# Side-chain replacements in a minibinder against a Dietzia cupin

The target is a cupin type-2 domain-containing protein from Dietzia.

Target sequence: MTFREITIEPGAGTGEHCHYGQLIAVVEQGELTHYADIHPGGVHVYSAGESIIEGAGYPHEGRNEGDEDVVLMVTYVIPEGKPLAETDLANCDH

Starting binder sequence: QSFQEELRKFMKEIFKAVRQLNKYYKGGDKKKARKFAESQHEKLKKLFKDNPEVLELADWYFDRITYMLNNGIPFKYETVKNKAFV

Structure prediction before any mutation:
Amino acid sequence: MTFREITIEPGAGTGEHCHYGQLIAVVEQGELTHYADIHPGGVHVYSAGESIIEGAGYPHEGRNEGDEDVVLMVTYVIPEGKPLAETDLANCDH
Amino acid sequence: QSFQEELRKFMKEIFKAVRQLNKYYKGGDKKKARKFAESQHEKLKKLFKDNPEVLELADWYFDRITYMLNNGIPFKYETVKNKAFV
């Protein structure tokens, strides 16, 4: 189990990736724009106080499209020996 | 609306607790870490007693924290800027 406090500055993003397990995130500050094909219309905006639950396998990207810092409190539940994120999309679901 | 605010407050308390647990763990203070985890679990149950969803999340977090402490699994707590994956 890994705990991260994440700050994403305006105009920054995670890049497209997937995970080998689950994560639970809560938006502490700002709005996270989350791009993934699992969303209706391919995008969902998470506001402060909202929770984000990500499952394994699907490609997605988080960006700060706003003008405030995005602050996230993230708990990763990833299998031991696997990285927190996979950036080689050939290893993600299609 | 009040659920979202309580969830934010709960997450702040969990991360504060994990930061302190990480200090005890790095210091080799396994007994202090276990006692602190137990006290924090009880504190958060009292603080959020009227929110069954937050109470369930508190049990979920502290069950896993207790498992890691009992099995010598290291805690990882990181503060990251812009190069994070969510």
């Amino acid at each position: 189990m890994t705990f991260r406090e994440i700050t994403i500055e305006p105009g920054a993003g995670t890049g497209e990736h997937c995970h080998y397990g689950q994560l639970i995130a809560v938006v502490e500050q700002g709005e996270l724009t989350h791009y993934a094909d699992i969303h209706p219309g391919g995008v969902h905006v998470y506001s402060a106080g909202e929770s984000i639950i990500e499952g394994a396998g699907y490609p997605h990207e988080g960006r700060n499209e706003g003008d405030e810092d995005v602050v996230l409190m993230v708990t990763y539940v990833i299998p031991e020996g696997k990285p927190l994120a996979e950036t080689d999309l050939a290893n993600c679901d299609h | 609306q009040s659920f979202q605010e309580e969830l934010r407050k709960f997450m702040k308390e969990i991360f504060k607790a994990v930061r302190q647990l990480n200090k005890y763990y790095k210091g080799g203070d396994k007994k202090k870490a276990r006692k602190f985890a137990e006290s924090q679990h009880e504190k958060l149950k009292k603080l959020f007693k009227d929110n069954p969803e937050v109470l369930e999340l508190a049990d979920w977090y502290f069950d896993r924290i207790t498992y890691m402490l009992n099995n010598g699994i290291p805690f990882k707590y990181e503060t990251v800027k812009n190069k994070a994956f969510v």

All structures and effects described here are computed predictions, not experimental measurements.

## 1. M68→Y + F75→I + K76→R

In the starting binder, M68 rests on target M1, F75 has no steady contact, and K76 touches target T2 while pairing backbones with F3. The mutant scores above the start and becomes the reference, the design on which further replacements are made.

Y68 and R76 hydrogen-bond to the backbone of target M1, I75 meets target F3, and R76 forms a salt bridge with target E80. Together they probably secure the target's N-terminal strand, though their contributions cannot be separated.

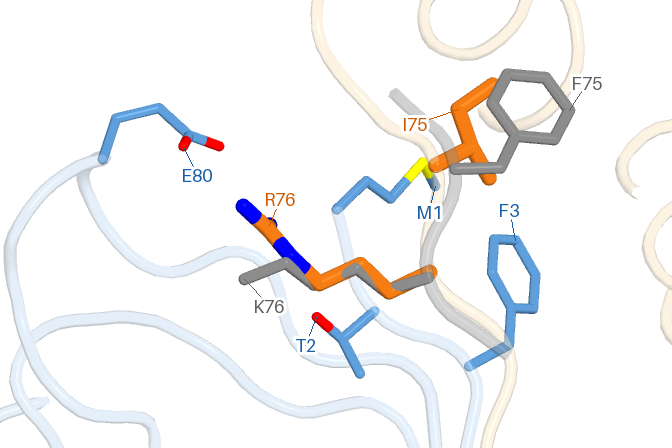
K76→R and F75→I beside target M1, T2, F3 and E80, with old side chains gray, new ones orange and target residues blue. Only one of the repeated predictions is pictured each time, with dashes for its possible hydrogen bonds; some don't hold up in repeat predictions, and the text doesn't count them.

## 2. Q4→R + F15→V + I73→L

Binder Q4 touches target G49, I73 touches target E80, and F15 nestles among target F3, R4, M73 and V74. The combination is predicted to be strongly deleterious and is dropped.

Binder R4 retains the G49 contact, but L73 has no steady partner and V15 only grazes target M73. The likeliest cost is the hollow left when valine replaces an aromatic ring.

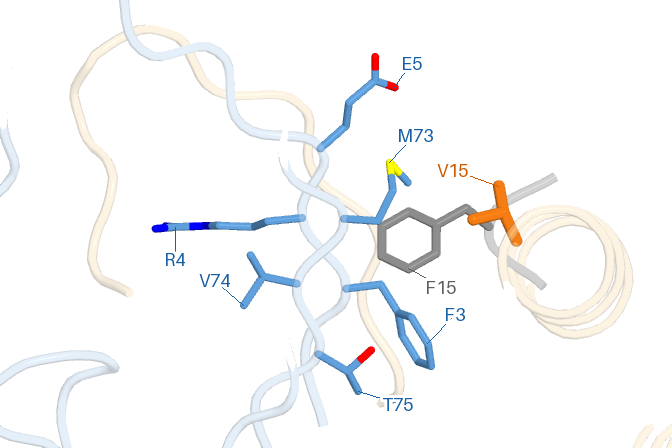
F15→V among target F3, R4, M73 and V74.

## 3. V18→A

V18, in the binder's first helix, lies against target F3. Alanine outperforms it in silico, and this mutant becomes the reference.

A18 still touches the same ring, so a methyl group appears sufficient here. The contacts do not explain the gain.

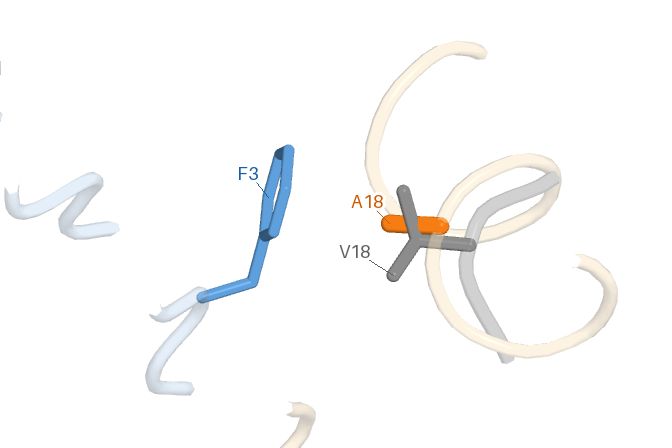
V18→A next to target F3.

## 4. Y77→Q

On the binder's strand, Y77 lies against target F3 and E5 and hydrogen-bonds to the latter. The replacement is predicted to weaken binding greatly, and tyrosine stays.

Q77 merely brushes target F3 and loses E5. The binder's first helix also changes partners, with L7 leaving target V26 for I24. Glutamine can form hydrogen bonds, but presumably lacks the broad face needed to cover F3.

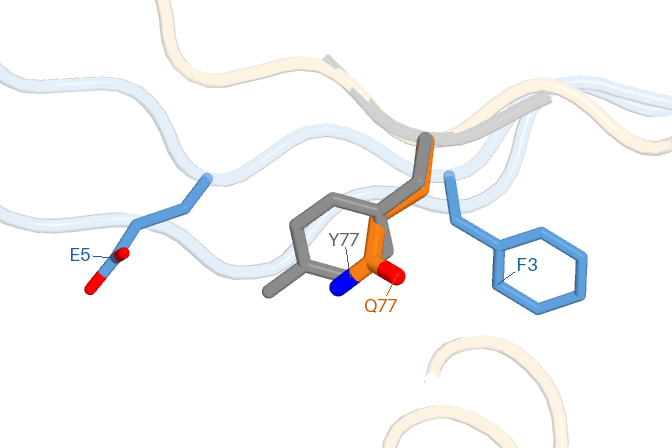
Y77→Q with target F3 and E5.

## 5. W60→Y + R64→T + F85→Y

In the binder's third helix, W60 covers target I24 and V77, and R64 touches target M1. F85, in the terminal loop, contacts target T14, H17, A85 and T87, and its backbone bonds to target Y76. This mutant scores below the reference and is set aside.

T64 and Y85 preserve their predecessors' contacts, whereas Y60 no longer reaches target I24, and the first helix's contacts rearrange. The smaller ring at position 60 is a plausible cause.

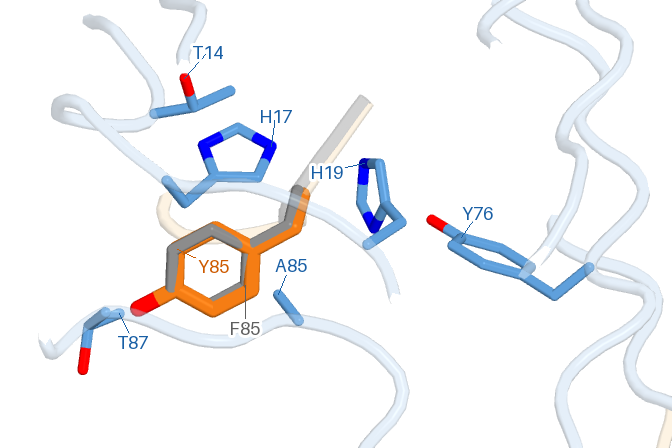
F85→Y, as part of the triple mutant, near target T14, H17, Y76, A85 and T87.

## 6. F85→Y

Here binder F85, which lies against target T14, H17, A85 and T87, is replaced alone. The change is predicted to be neutral, leaving the reference as it is.

Y85 keeps those contacts and the backbone bond to target Y76. Its hydroxyl seems to be tolerated, which points to W60→Y, R64→T or both as the source of the preceding loss.

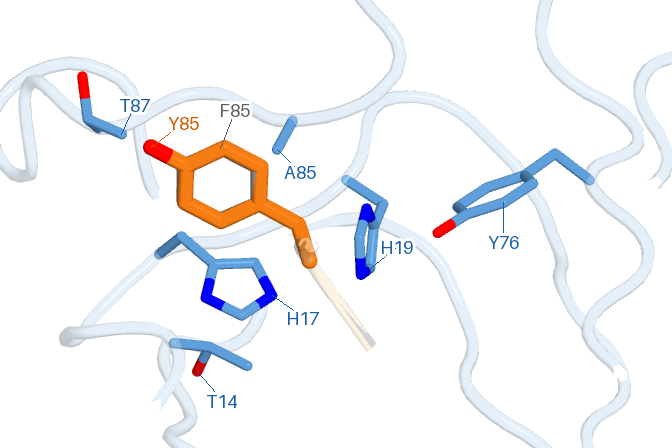
F85→Y alone, near target T14, H17, Y76, A85 and T87.

## 7. I65→V + Y77→S + K81→A

Binder I65 touches target M1, Y77 engages target F3 and E5, and K81 forms a salt bridge with target E9. The mutant underperforms in silico by a wide margin and is discarded.

V65 still reaches M1, but A81 loses the salt bridge and S77 scarcely meets F3. The first helix's contacts shift much as in mutant 4, suggesting that removal of the tyrosine ring is again the main cost.

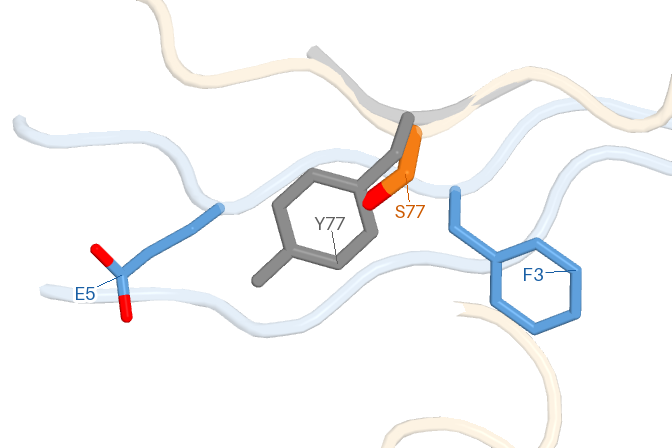
Y77→S with target F3 and E5.

## 8. R8→I + I73→L + A84→G

Binder R8 touches target G49 and holds target E28 through a salt bridge and a hydrogen bond to its backbone. I73 and A84 rest on target E80 and I6, respectively. Together the replacements are predicted to be beneficial, and all enter the reference.

Binder I8 lies across target E28, A48 and G49, while L73 and G84 make little contact. Elsewhere, binder K12, P74 and V86 gain packing against target E28, E80 and L32, respectively. An exposed salt bridge competes with water, so closer packing may repay its loss, but no replacement can be credited alone.

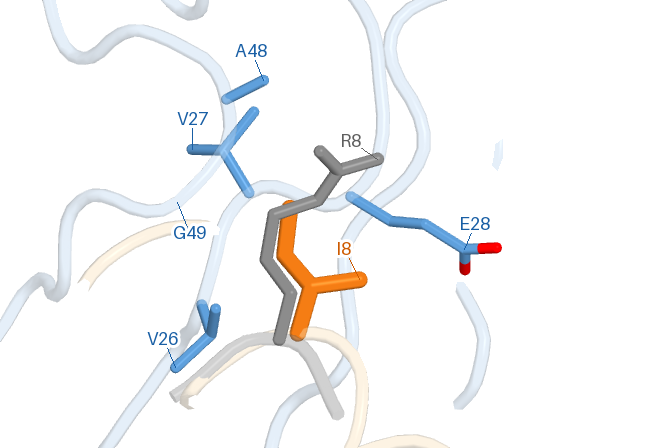
R8→I beside target E28, A48 and G49.

## 9. F85→T

Binder F85 now contacts target H17, A85 and T87. With threonine in its place the design scores level with the reference, which is retained.

T85 loses target T87 but keeps the other partners and the backbone bond to target Y76. Since tyrosine is also tolerated, the main chain may matter more here than the ring.

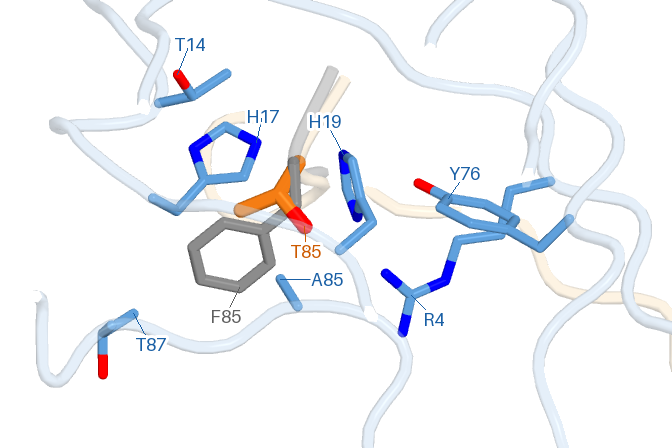
F85→T near target H17, Y76, A85 and T87.

## 10. I65→Q + E78→L + N82→D

Binder I65 touches target M1. E78 pairs backbones with target F3 and E5 and forms a salt bridge with R4, while N82 hydrogen-bonds to target T7 and E9. The mutant scores far below the reference and is not kept.

No reliable bound arrangement emerges, so new contacts cannot be assigned. Possible costs include a polar group beside target M1, a missing countercharge for R4 and an acid near E9.

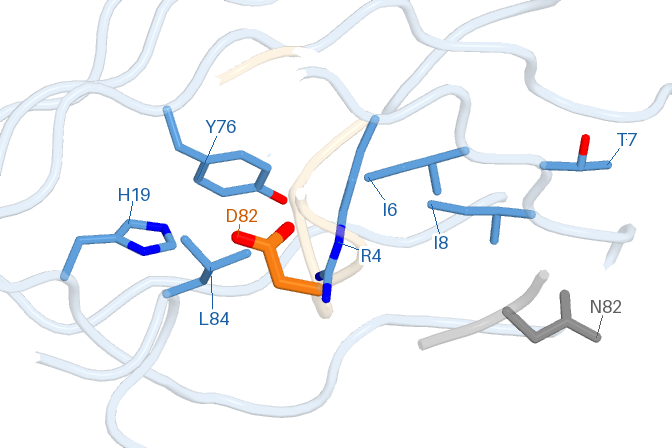
N82→D, superimposed on the reference's pose, with target R4, I6, T7 and I8.

## 11. R76→K + N82→D + G84→A

Binder R76 forms a salt bridge with target E80, N82 engages target T7, E9 and A12, and G84 skims target R4 and I6. The net effect is predicted to be neutral, and the reference stands.

K76 loses the salt bridge, while binder A84 regains packing on I6. D82 keeps its bonds to the target backbone but sets a like charge beside E9. Gains and losses may cancel; even so, N82→D alone seems unlikely to account for mutant 10.

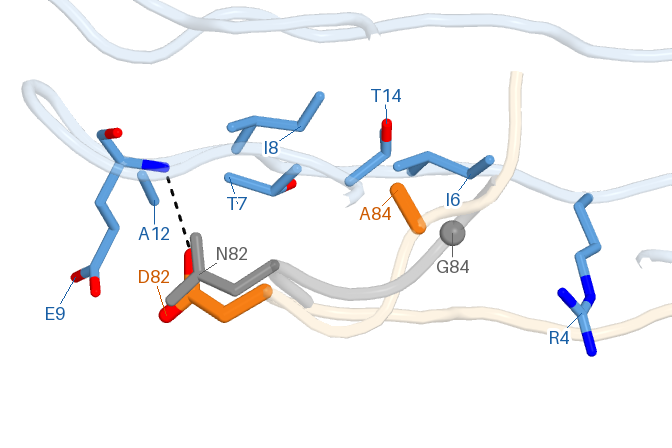
N82→D and G84→A beside target I6, T7, E9 and A12.

## 12. Y68→I

Y68, in the binder's third helix, leans on target M1. The mutant performs on a par with the reference in silico and is not adopted.

I68 also meets M1, although binder I65 loses touch with it. An aliphatic surface apparently serves about as well as a ring against this methionine.

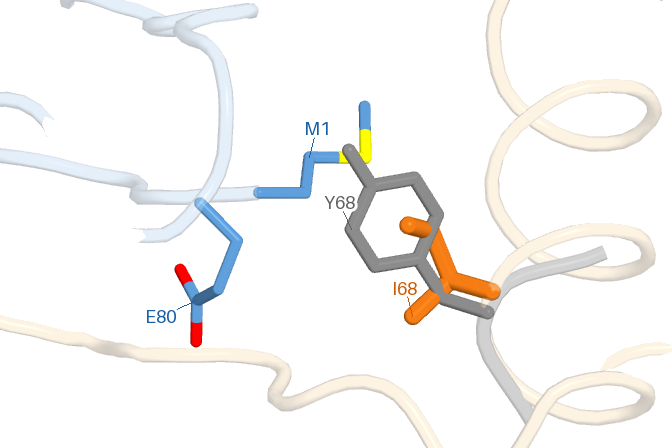
Y68→I with target M1 and E80.

## 13. K81→N

Binder K81 lies along target E9 and pairs with its charge. Binding is predicted to be essentially unchanged, and lysine remains.

N81 gives up the salt bridge and only brushes target T7. That ion pair probably contributes little, which further implicates Y77→S in mutant 7.

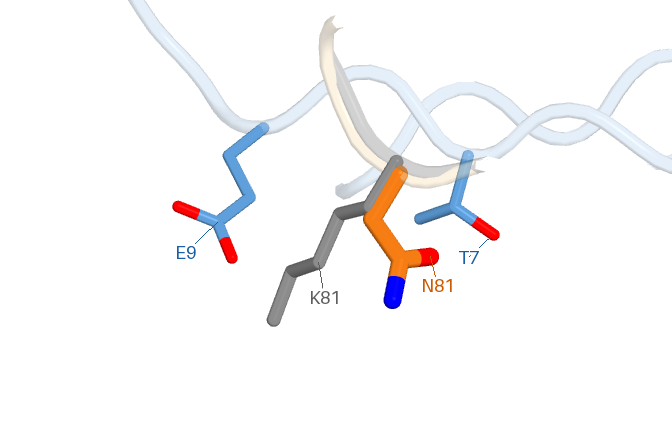
K81→N with target T7 and E9.

## 14. A18→I + E78→D + V80→A

Binder A18 touches target F3. E78 and V80 both contact target R4, and between them they pair backbones with target F3, E5 and T7. The mutant scores about the same as the reference and does not displace it.

These contacts all survive, including the salt bridge from position 78 to R4. Shorter side chains seem acceptable while strand pairing and charge persist. The tolerance of I18 in this combination argues against a simple rule that smaller is better there.

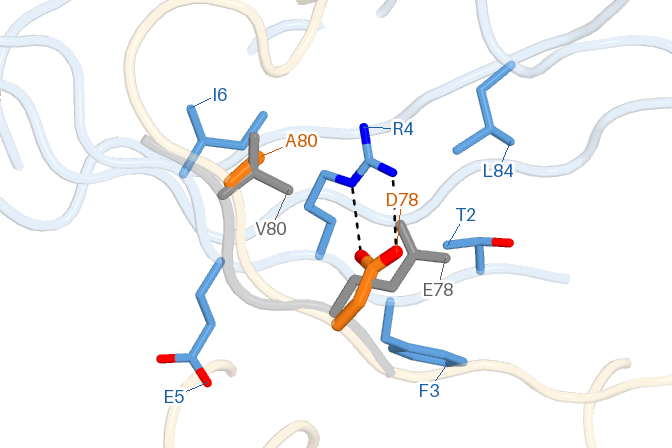
E78→D and V80→A along target F3, R4 and E5.

## 15. A18→W + P74→W + N82→A

Binder A18 adjoins target F3, P74 bonds to the backbone of target M1 and touches E80, and N82 engages target T7, E9 and A12. These replacements are predicted to weaken binding sharply, and none is kept.

W18 still meets F3, but W74 and A82 retain only their backbone pairing. Binder I65, I75 and R76 also lose contacts with target M1, F3 and E80, respectively. Crowding by the tryptophans and loss of the hydrogen bonds to E9 could both contribute.

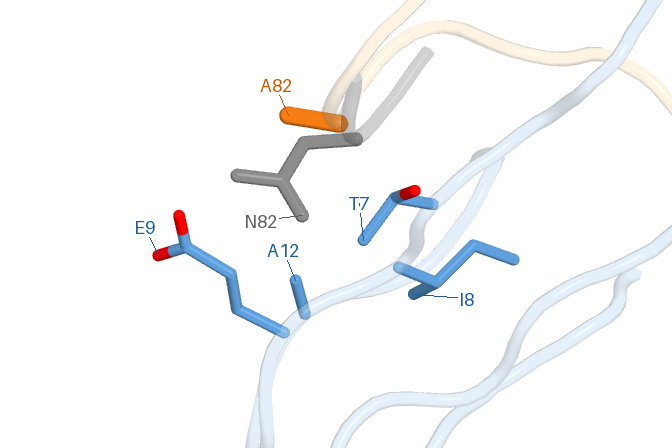
N82→A beside target T7, I8, E9 and A12.

## 16. L7→H + E78→Y + K81→D

Binder L7 sits on target V26, while E78 and K81 form salt bridges with target R4 and E9. The set is predicted to be deleterious, so the reference holds.

H7 trades V26 for a hydrogen bond to the backbone of target G49. Y78 lies against target T2 and R4 but loses the salt bridge and the pairing with E5, and D81 has no steady partner. Because losing the E9 salt bridge is neutral in mutant 13, positions 7 and 78 are likelier causes, though repulsion from D81 remains possible.

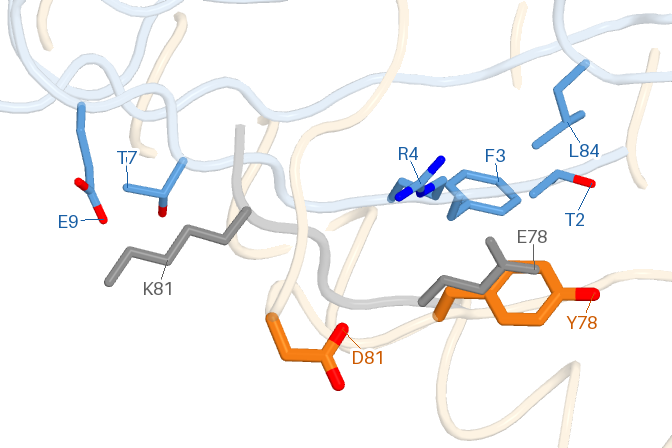
E78→Y and K81→D along target T2, F3, R4, T7 and E9.

## The resulting design

Mutant 8 is the best design overall and scores far above the start. It carries R8→I + V18→A + M68→Y + I73→L + F75→I + K76→R + A84→G, and its interface is predicted with confidence.

Final binder sequence: QSFQEELIKFMKEIFKAARQLNKYYKGGDKKKARKFAESQHEKLKKLFKDNPEVLELADWYFDRITYYLNNGLPIRYETVKNKGFV

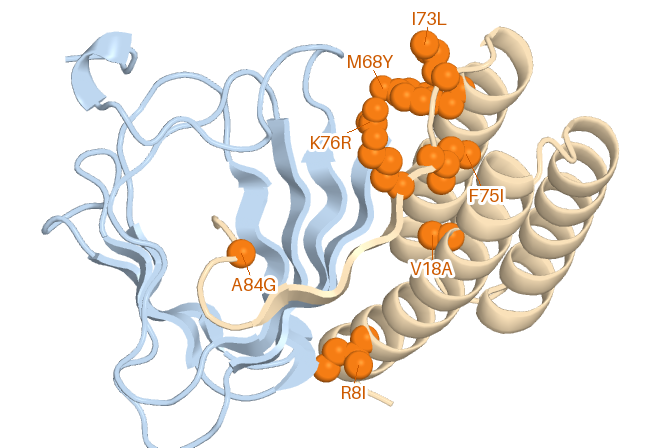
The final complex, with the target pale blue, the binder pale orange and side chains that differ from the start as orange spheres.

## What the target favors

The predictions favor a binder whose residues 74–82 pair backbones with target M1, F3, E5 and T7, supported by nonpolar packing from the helices. The clearest side-chain preference is for binder Y77 against target F3. Combined replacements also suggest keeping large aromatics at binder positions 15 and 60, leucine at 7, an acid at 78 opposite target R4, and a short hydrogen-bonding side chain at 82. Alanine is favored over valine at 18, while I8, I75 and R76 are supported as members of beneficial sets.

Binder positions 68, 80, 81 and 85 tolerate some variation. The predictions argue against removing the ring at 77 and, less directly, against shrinking 15 or 60, introducing tryptophans at 18 and 74, placing polar residues at 7 or 65, or removing the charge at 78.